Biochemist: The target is a Ni/Fe hydrogenase expression/formation protein from Aquificota: MLKDIGMKKIGVAGVGNVLFKDEGIGVYVVKYLEANYSFDPDIDLIDAGTLGFGLMNYLHEYDHLIIVDTISVNDSPGSVYRLTPDDLSGIASYHQTAHEVEVLQMLELTPLTGKMADTVIIGIIPEDISKSEIGLTERLEDKPFKTAVFQVLKELERLGVRYKKINNRTLQEVVIDFLGTYNGITGKSIWDKDKN

The starting design is a 92-residue minibinder: MTEEEAKEIMEELKEALKERLEEIGIDNSEGGYGNIDNKAVTVFVFLDDEELADKLLEMLEDDDDEDYEVQKIDAKIGGKKYPVIVLTQEVN

Predicted complex (target, then binder):
């Protein structure tokens, strides 16, 4: 008689800094999924920020990890790629931001210290990551953003995760909701979320 | 910087921001949104009034014993622009 093998631990980590235009797209994808979808089995949707050391903990903790981040590839802004860690390593000559370098370093170092999650990167080519302004460029906020969301959902489906759309919130509504109200301070930091 | 150290700093920044908002007549909320990178903890809030944002900026710039920097930036969401007050504390 076959026994149940435990459930795999699956996470989606949005990486980036929302203060710098398109650099926040990974976080927005995760927040958008959290607002609009349910998953069976349960998965973790993680606002990972830009902490490189935190990424190593996720890589050790999960069986499967989907990383959503900007990438520096010589292609049109808004292009969306599905990459393995090996693919990302092969394009190292165009890593332009500090957090991109840290992500690559963690992907290269983590296997040396133990088990690492089976990892896929959904990479989006940004238009602007240098201006201190909250919000995606117009170029990224529609079709590229939706494509990134779709690629994450497709990857989850490949891993055996069923999903159901439970809301129809726009990106704009999602961003306003997690940043708070218009007349005061409202919002939750990434550290105030429940563990699961 | 550890996750616990970052959370402690974030709570201090949120409290500083909350205190100044209450002083200008904006009712208490749950606090600002936090972001952490390798070298800094950042807490921010956006407002829908430039005059209140400028007043808040001035009050936070005048604080005597502060380990944080303050700046005003923009948020553009759905074609609308909002002033954003950002507190940043570097970590060693």
């Amino acid at each position: 008689m076959l026994k149940d093998i435990g459930m795999k631990k699956i996470g989606v980590a949005g990486v980036g800094n929302v203060l710098f235009k398109d650099e926040g797209i990974g976080v927005y994808v995760v927040k958008y999924l959290e607002a609009n979808y349910s998953f069976d089995p349960d998965i973790d949707l993680i606002d990972a920020g830009t902490l490189g050391f935190g990424l190593m903990n996720y890589l050790h903790e999960y069986d499967h990890l989907i990383i959503v981040d900007t990438i520096s590839v010589n292609d049109s802004p808004g292009s969306v790629y599905r990459l393995t860690p090996d693919d990302l390593s092969g394009i190292a000559s165009y890593h332009q931001t500090a957090h991109e370098v840290e992500v690559l370093q963690m992907l290269e170092l983590t296997p040396l210290t133990g088990k690492m999650a089976d990892t896929v990167i959904i990479g989006i080519i940004p238009e602007d990551i240098s201006k201190s302004e909250i919000g995606l460029t117009e170029r990224l906020e529609d079709k590229p953003f939706k494509t990134a969301v779709f690629q994450v959902l497709k990857e989850l489906e490949r891993l055996g995760v069923r999903y159901k759309k439970i809301n129809n919130r726009t990106l704009q509504e999602v961003v306003i909701d997690f940043l708070g109200t218009y007349n005061g301070i409202t919002g939750k930091s990434i550290w105030d979320k429940d563990k699961n | 910087m550890t996750e616990e150290e970052a959370k402690e700093i974030m709570e201090e920044l949120k409290e500083a921001l909350k205190e100044r908002l209450e002083e200008i007549g904006i009712d208490n909320s749950e606090g600002g949104y936090g972001n952490i990178d390798n070298k800094a903890v950042t807490v921010f809030v956006f407002l829908d009034d430039e005059e209140l944002a400028d007043k808040l900026l001035e009050m936070l710039e005048d604080d005597d014993d502060e380990d944080y920097e303050v700046q005003k930036i923009d948020a553009k969401i759905g074609g609308k622009k909002y002033p954003v007050i950002v507190l940043t504390q570097e970590v060693n």

How does it sit?

Structural biologist: The binder's third strand pairs with a target loop, Asp74 and Lys76 making backbone hydrogen bonds to target Ile134. Binder Tyr33, Phe44 and Phe46 cover a hydrophobic patch that includes target Val18, Leu19 and Leu179, while binder Ile77 rests against a helix. All structures and binding outcomes here are predictions from modelled complexes, not measurements.

Biochemist: How do the binder substitutions Asn38 to Lys and Ile77 to Leu change binding?

Structural biologist: They leave predicted binding about as it is. Position 38 loses its hydrogen bond to target Glu102, while leucine keeps isoleucine's contacts with target Gln172, Val175 and Ile176. The start remains the working design.

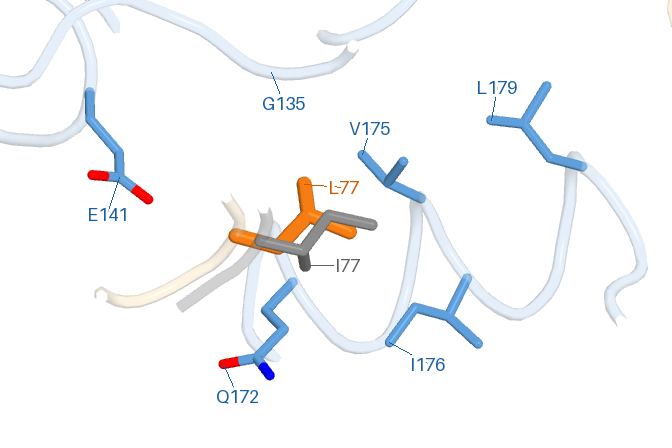
Ile77 to Leu near target Gln172, Val175 and Ile176, with the old side chain gray, the new one orange and target residues blue. Each close-up shows one of several predicted models, with close polar atoms joined by dashes; the text follows the consensus of the predictions, so the two can differ.

Biochemist: Will Leu47 to Thr with Ala75 to Val let the binder engage more strongly?

Structural biologist: No, far less strongly in the prediction. Leu47 has no stable target contact and Ala75 lies against target Ile134, but this candidate cannot be placed reliably. Crowding at 75 is possible, though either substitution could be responsible.

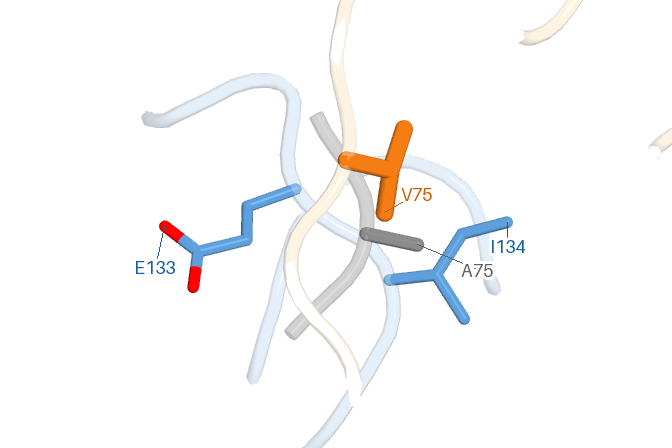
Ala75 to Val beside target Glu133 and Ile134.

Biochemist: Does Ile73 to Gln tighten or loosen the complex?

Structural biologist: Neither; modelled binding is about the same. Isoleucine only grazes the target loop, whereas glutamine settles against target Ser132 in a shifted pose, with no evident benefit.

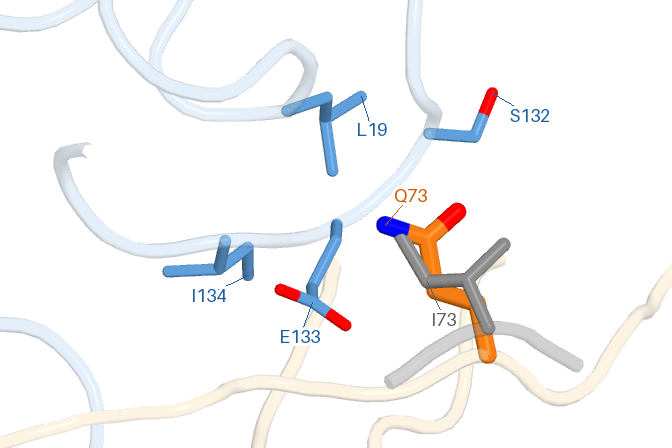
Ile73 to Gln near target Leu19, Ser132, Glu133 and Ile134.

Biochemist: What happens with Tyr33 to Gln plus Asn38 to Lys?

Structural biologist: Binding is expected to stay put. Hydrogen bonds to target Asp47 and Glu102 go, as does the ring's packing. Gln33 pairs its backbone with target Leu179, and binder Leu21, Ile26 and Val45 reach target Tyr182, which may compensate.

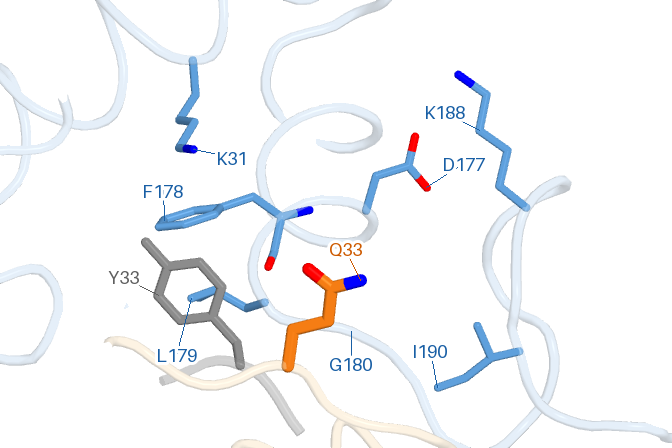
Tyr33 to Gln near target Phe178, Leu179 and Gly180.

Biochemist: Is Leu52 to Ile with Tyr82 to Trp better, worse or a tie?

Structural biologist: Better, by prediction. Position 52 makes no lasting target contact either way. Tyr82 only brushes target Ile176, while the larger tryptophan lies against both it and target Gln172. That added packing plausibly helps, although the substitutions are not separated. Both enter the working design.

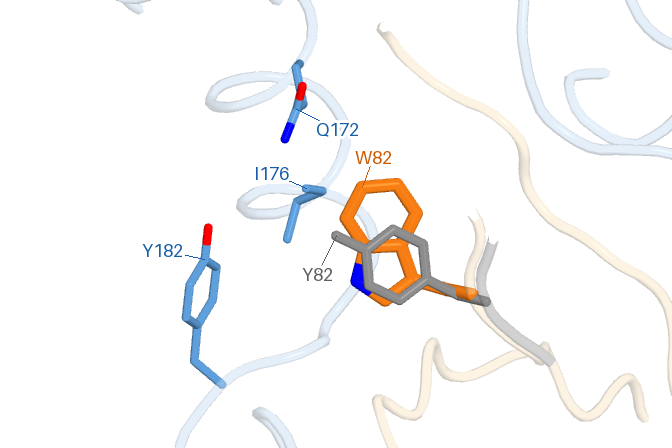
Tyr82 to Trp near target Gln172, Ile176 and Tyr182.

Biochemist: Briefly, how does Gly25 to Asn change binding?

Structural biologist: It leaves computed binding much as it is. Neither loop residue holds on to the target. Binder Ile77 gains a backbone hydrogen bond to target Gln172 as the pose moves, but the working design stands.

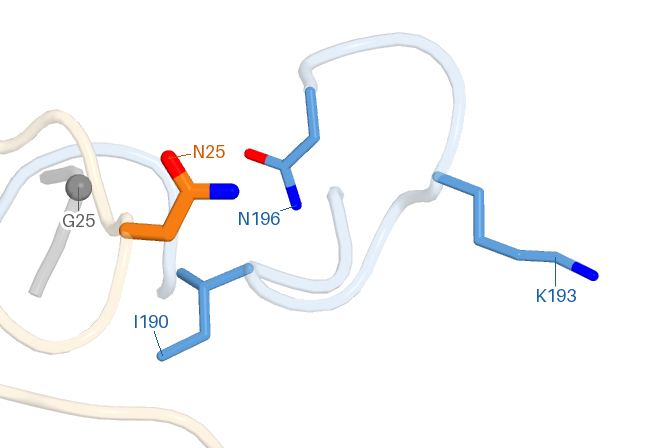
Gly25 to Asn with target Ile190, Lys193 and Asn196.

Biochemist: Will Phe46 to Leu make the binder engage more strongly?

Structural biologist: Yes, more strongly in the model. In the working design, Phe46 touches target Ile134, Leu179 and Thr181. Leucine keeps only Leu179, but the binder resettles, bringing its Tyr33 onto target Val18 and its Leu47 onto target Tyr182, while its Gly78 loses a hydrogen bond to target Glu141. A smaller hydrophobic side chain may let the sheet seat better. Leu46 is carried forward.

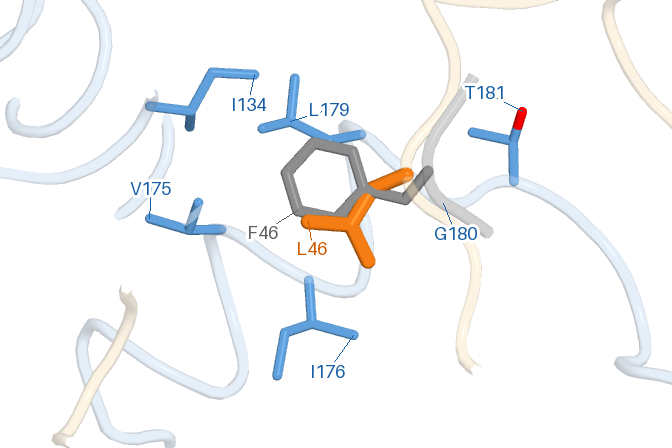
Phe46 to Leu near target Ile134, Leu179 and Thr181.

Biochemist: Do Glu3 to Asp and Ala75 to Tyr tighten or loosen the complex?

Structural biologist: They loosen the modelled complex greatly. Beforehand, Glu3 rests on target Phe53 and Ala75 on target Ile134; afterwards, no dependable pose emerges. A ring may not fit where the methyl sits, though the shorter acid could also contribute.

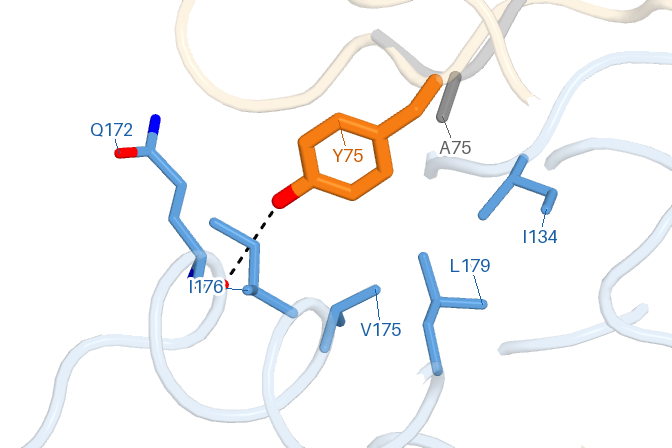
Ala75 to Tyr near target Ile134, Val175 and Leu179.

Biochemist: What happens in the candidate with Tyr33 to Gln and Asp37 to Asn?

Structural biologist: Predicted binding likely stays put. Gln33 gives up target Val18 and Asp47, but stays against target Phe178 and Leu179 and bonds to the former's backbone. Position 37 goes from skimming target Thr50 to hydrogen bonding with it. The trades seem to cancel, and neither substitution is kept.

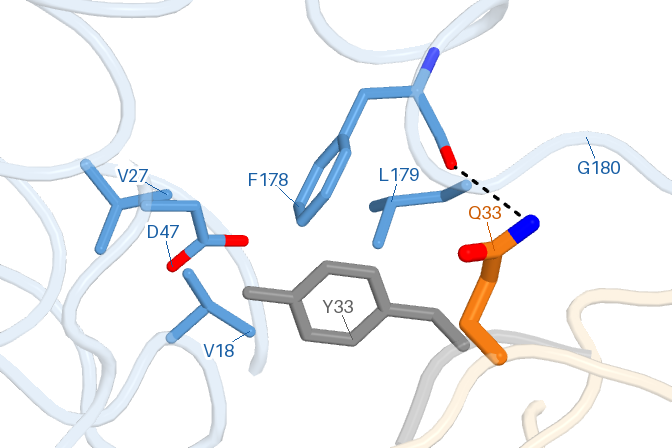
Tyr33 to Gln near target Val18, Asp47, Phe178 and Leu179.

Biochemist: How would you tag Ser29 to His with Asn35 to Leu: better, worse or tie?

Structural biologist: A predicted tie. Position 29 has no steady partner before or after. Leu35 turns asparagine's glancing contacts into packing against target Leu19, but binder Thr42 loses that same residue, so one contact may simply replace another.

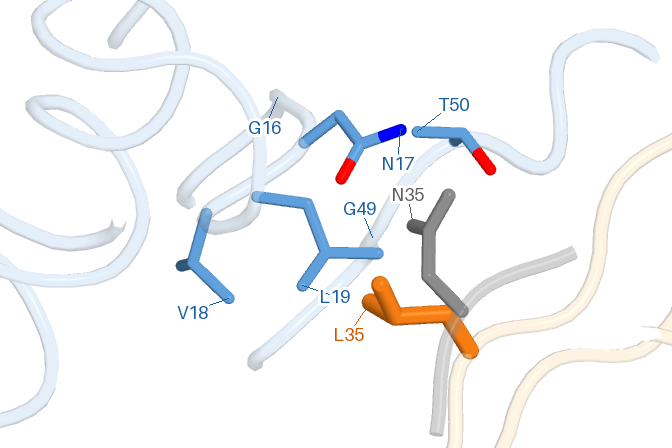
Asn35 to Leu near target Asn17, Leu19 and Thr50.

Biochemist: What does Phe44 to Leu do to binding?

Structural biologist: It boosts predicted binding. Leucine lets go of target Val18 but keeps target Leu19, Ile134 and Leu179, and binder Gly78 regains its backbone hydrogen bond to target Glu141. This aliphatic patch may accommodate a compact side chain more easily than a ring. Leu44 joins the working design.

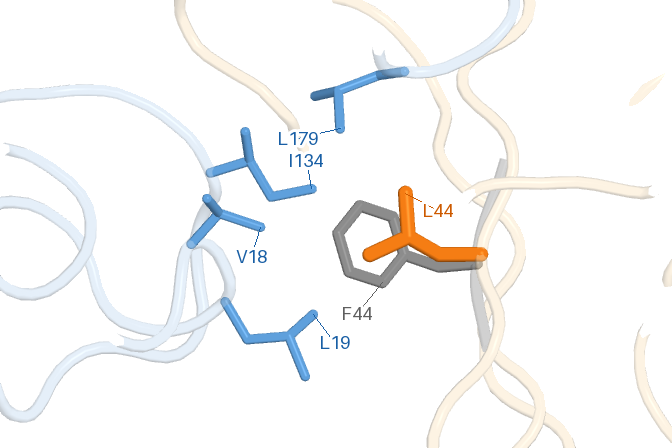
Phe44 to Leu among target Val18, Leu19, Ile134 and Leu179.

Biochemist: Will Tyr33 to Lys with Ile77 to Leu engage the target more strongly?

Structural biologist: No, less strongly, the model suggests. Lysine forms a salt bridge with target Asp47 but loses target Val18, and Leu77 keeps target Val175 but loses Gln172. Backbone hydrogen bonds to target Leu179 and Glu141 also vanish as the pose shifts. The charge pair apparently cannot repay these losses, though neither substitution can be blamed alone.

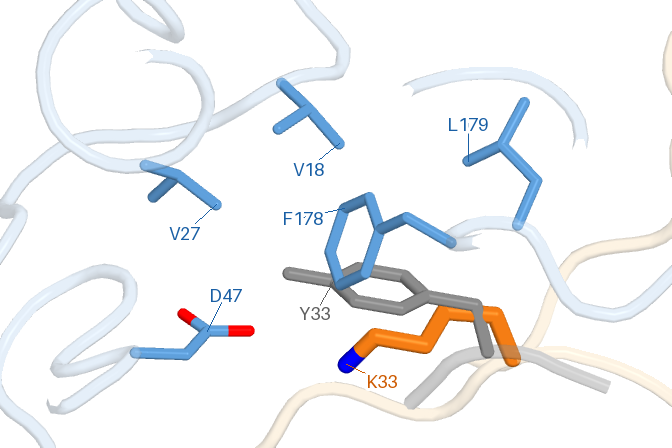
Tyr33 to Lys near target Val18, Asp47, Phe178 and Leu179.

Biochemist: Is the complex tighter or looser with Ala75 to Gln?

Structural biologist: Far looser, as modelled. Glutamine still touches target Ile134, bonds to its backbone and reaches target Glu133. However, binder Asp74 and Lys76 both lose their backbone hydrogen bonds to that isoleucine. The longer polar side chain seems to disrupt the strand pairing that alanine permits.

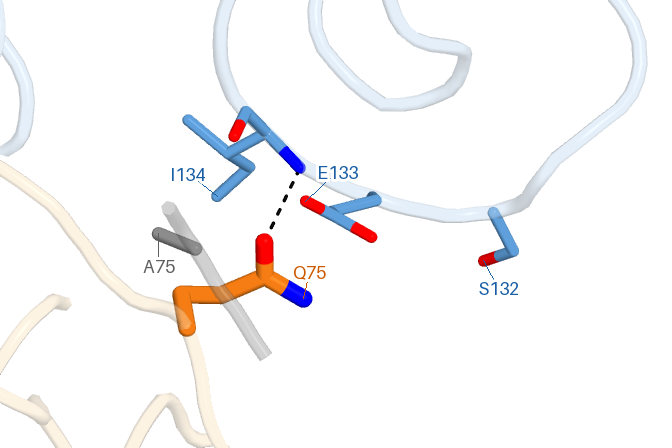
Ala75 to Gln beside target Ser132, Glu133 and Ile134.

Biochemist: What happens to binding with Glu3 to Tyr?

Structural biologist: It is expected to go down. This helix position moves from target Phe53 to target Leu51, and binder Gly78 loses its bond to target Glu141. The new hydrophobic contact may be worth less than those it displaces.

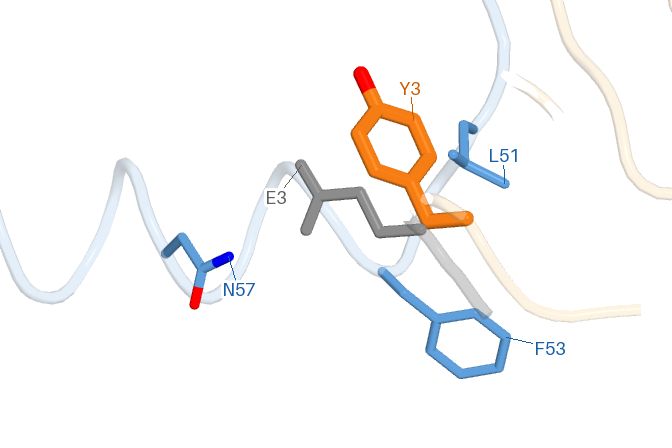
Glu3 to Tyr near target Leu51, Phe53 and Asn57.

Biochemist: Better, worse or tie for Ala6 to Phe?

Structural biologist: Worse, by prediction. Alanine hardly reaches target Phe53, whereas phenylalanine packs against it. That would ordinarily look favorable, so the contacts do not explain the result.

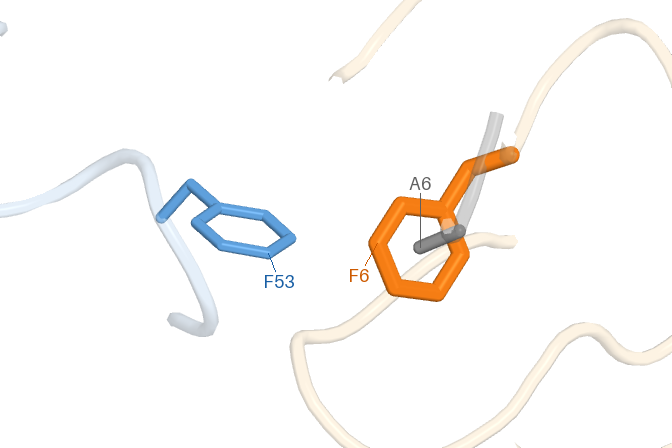
Ala6 to Phe beside target Phe53.

Biochemist: How does Asp74 to Tyr change binding?

Structural biologist: It erodes computed binding. Tyrosine removes a negative charge close to target Glu133 and preserves the backbone bond to target Ile134. Relieving repulsion should help, so the cause is not apparent from the contacts.

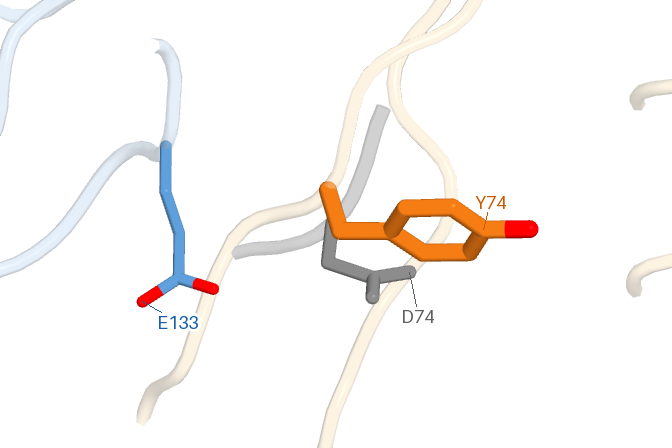
Asp74 to Tyr beside target Glu133.

Biochemist: Which design comes out best overall?

Structural biologist: The one carrying Phe44 to Leu, Phe46 to Leu, Leu52 to Ile and Tyr82 to Trp. Its interface is confidently modelled, and it is predicted to bind far better than the start: MTEEEAKEIMEELKEALKERLEEIGIDNSEGGYGNIDNKAVTVLVLLDDEEIADKLLEMLEDDDDEDYEVQKIDAKIGGKKWPVIVLTQEVN

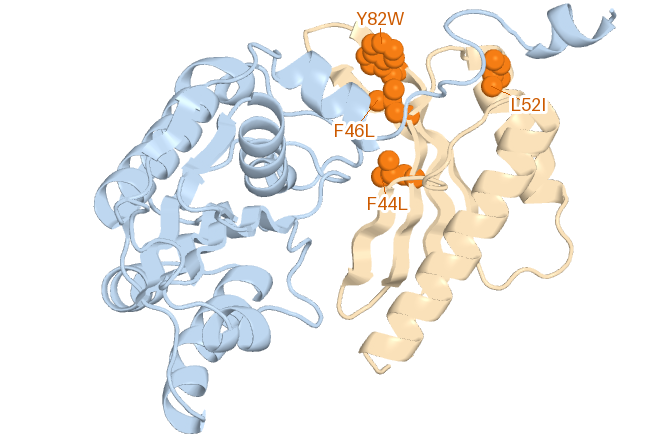
The whole final complex, with the target pale blue, the binder pale orange and side chains that differ from the start as orange spheres.

Biochemist: So what does this target want from a binder?

Structural biologist: The predictions favor backbone pairing from binder positions 74 and 76 to target Ile134, with a small alanine between them. They favor leucine over phenylalanine at 44 and 46, against the hydrophobic surface around target Leu179. Tryptophan at 82 probably helps by covering target Ile176, although it only appears together with Ile52.

Binder Tyr33 offers both packing and a hydrogen bond to target Asp47, yet glutamine there ties in the pairs examined, and the polar contact at 38 looks dispensable. The predictions argue against larger residues at 75, the aromatic substitutions at 3, 6 and 74, and Lys33 combined with Leu77. Above all, they disfavor gaining a side-chain contact at the cost of the backbone pairing.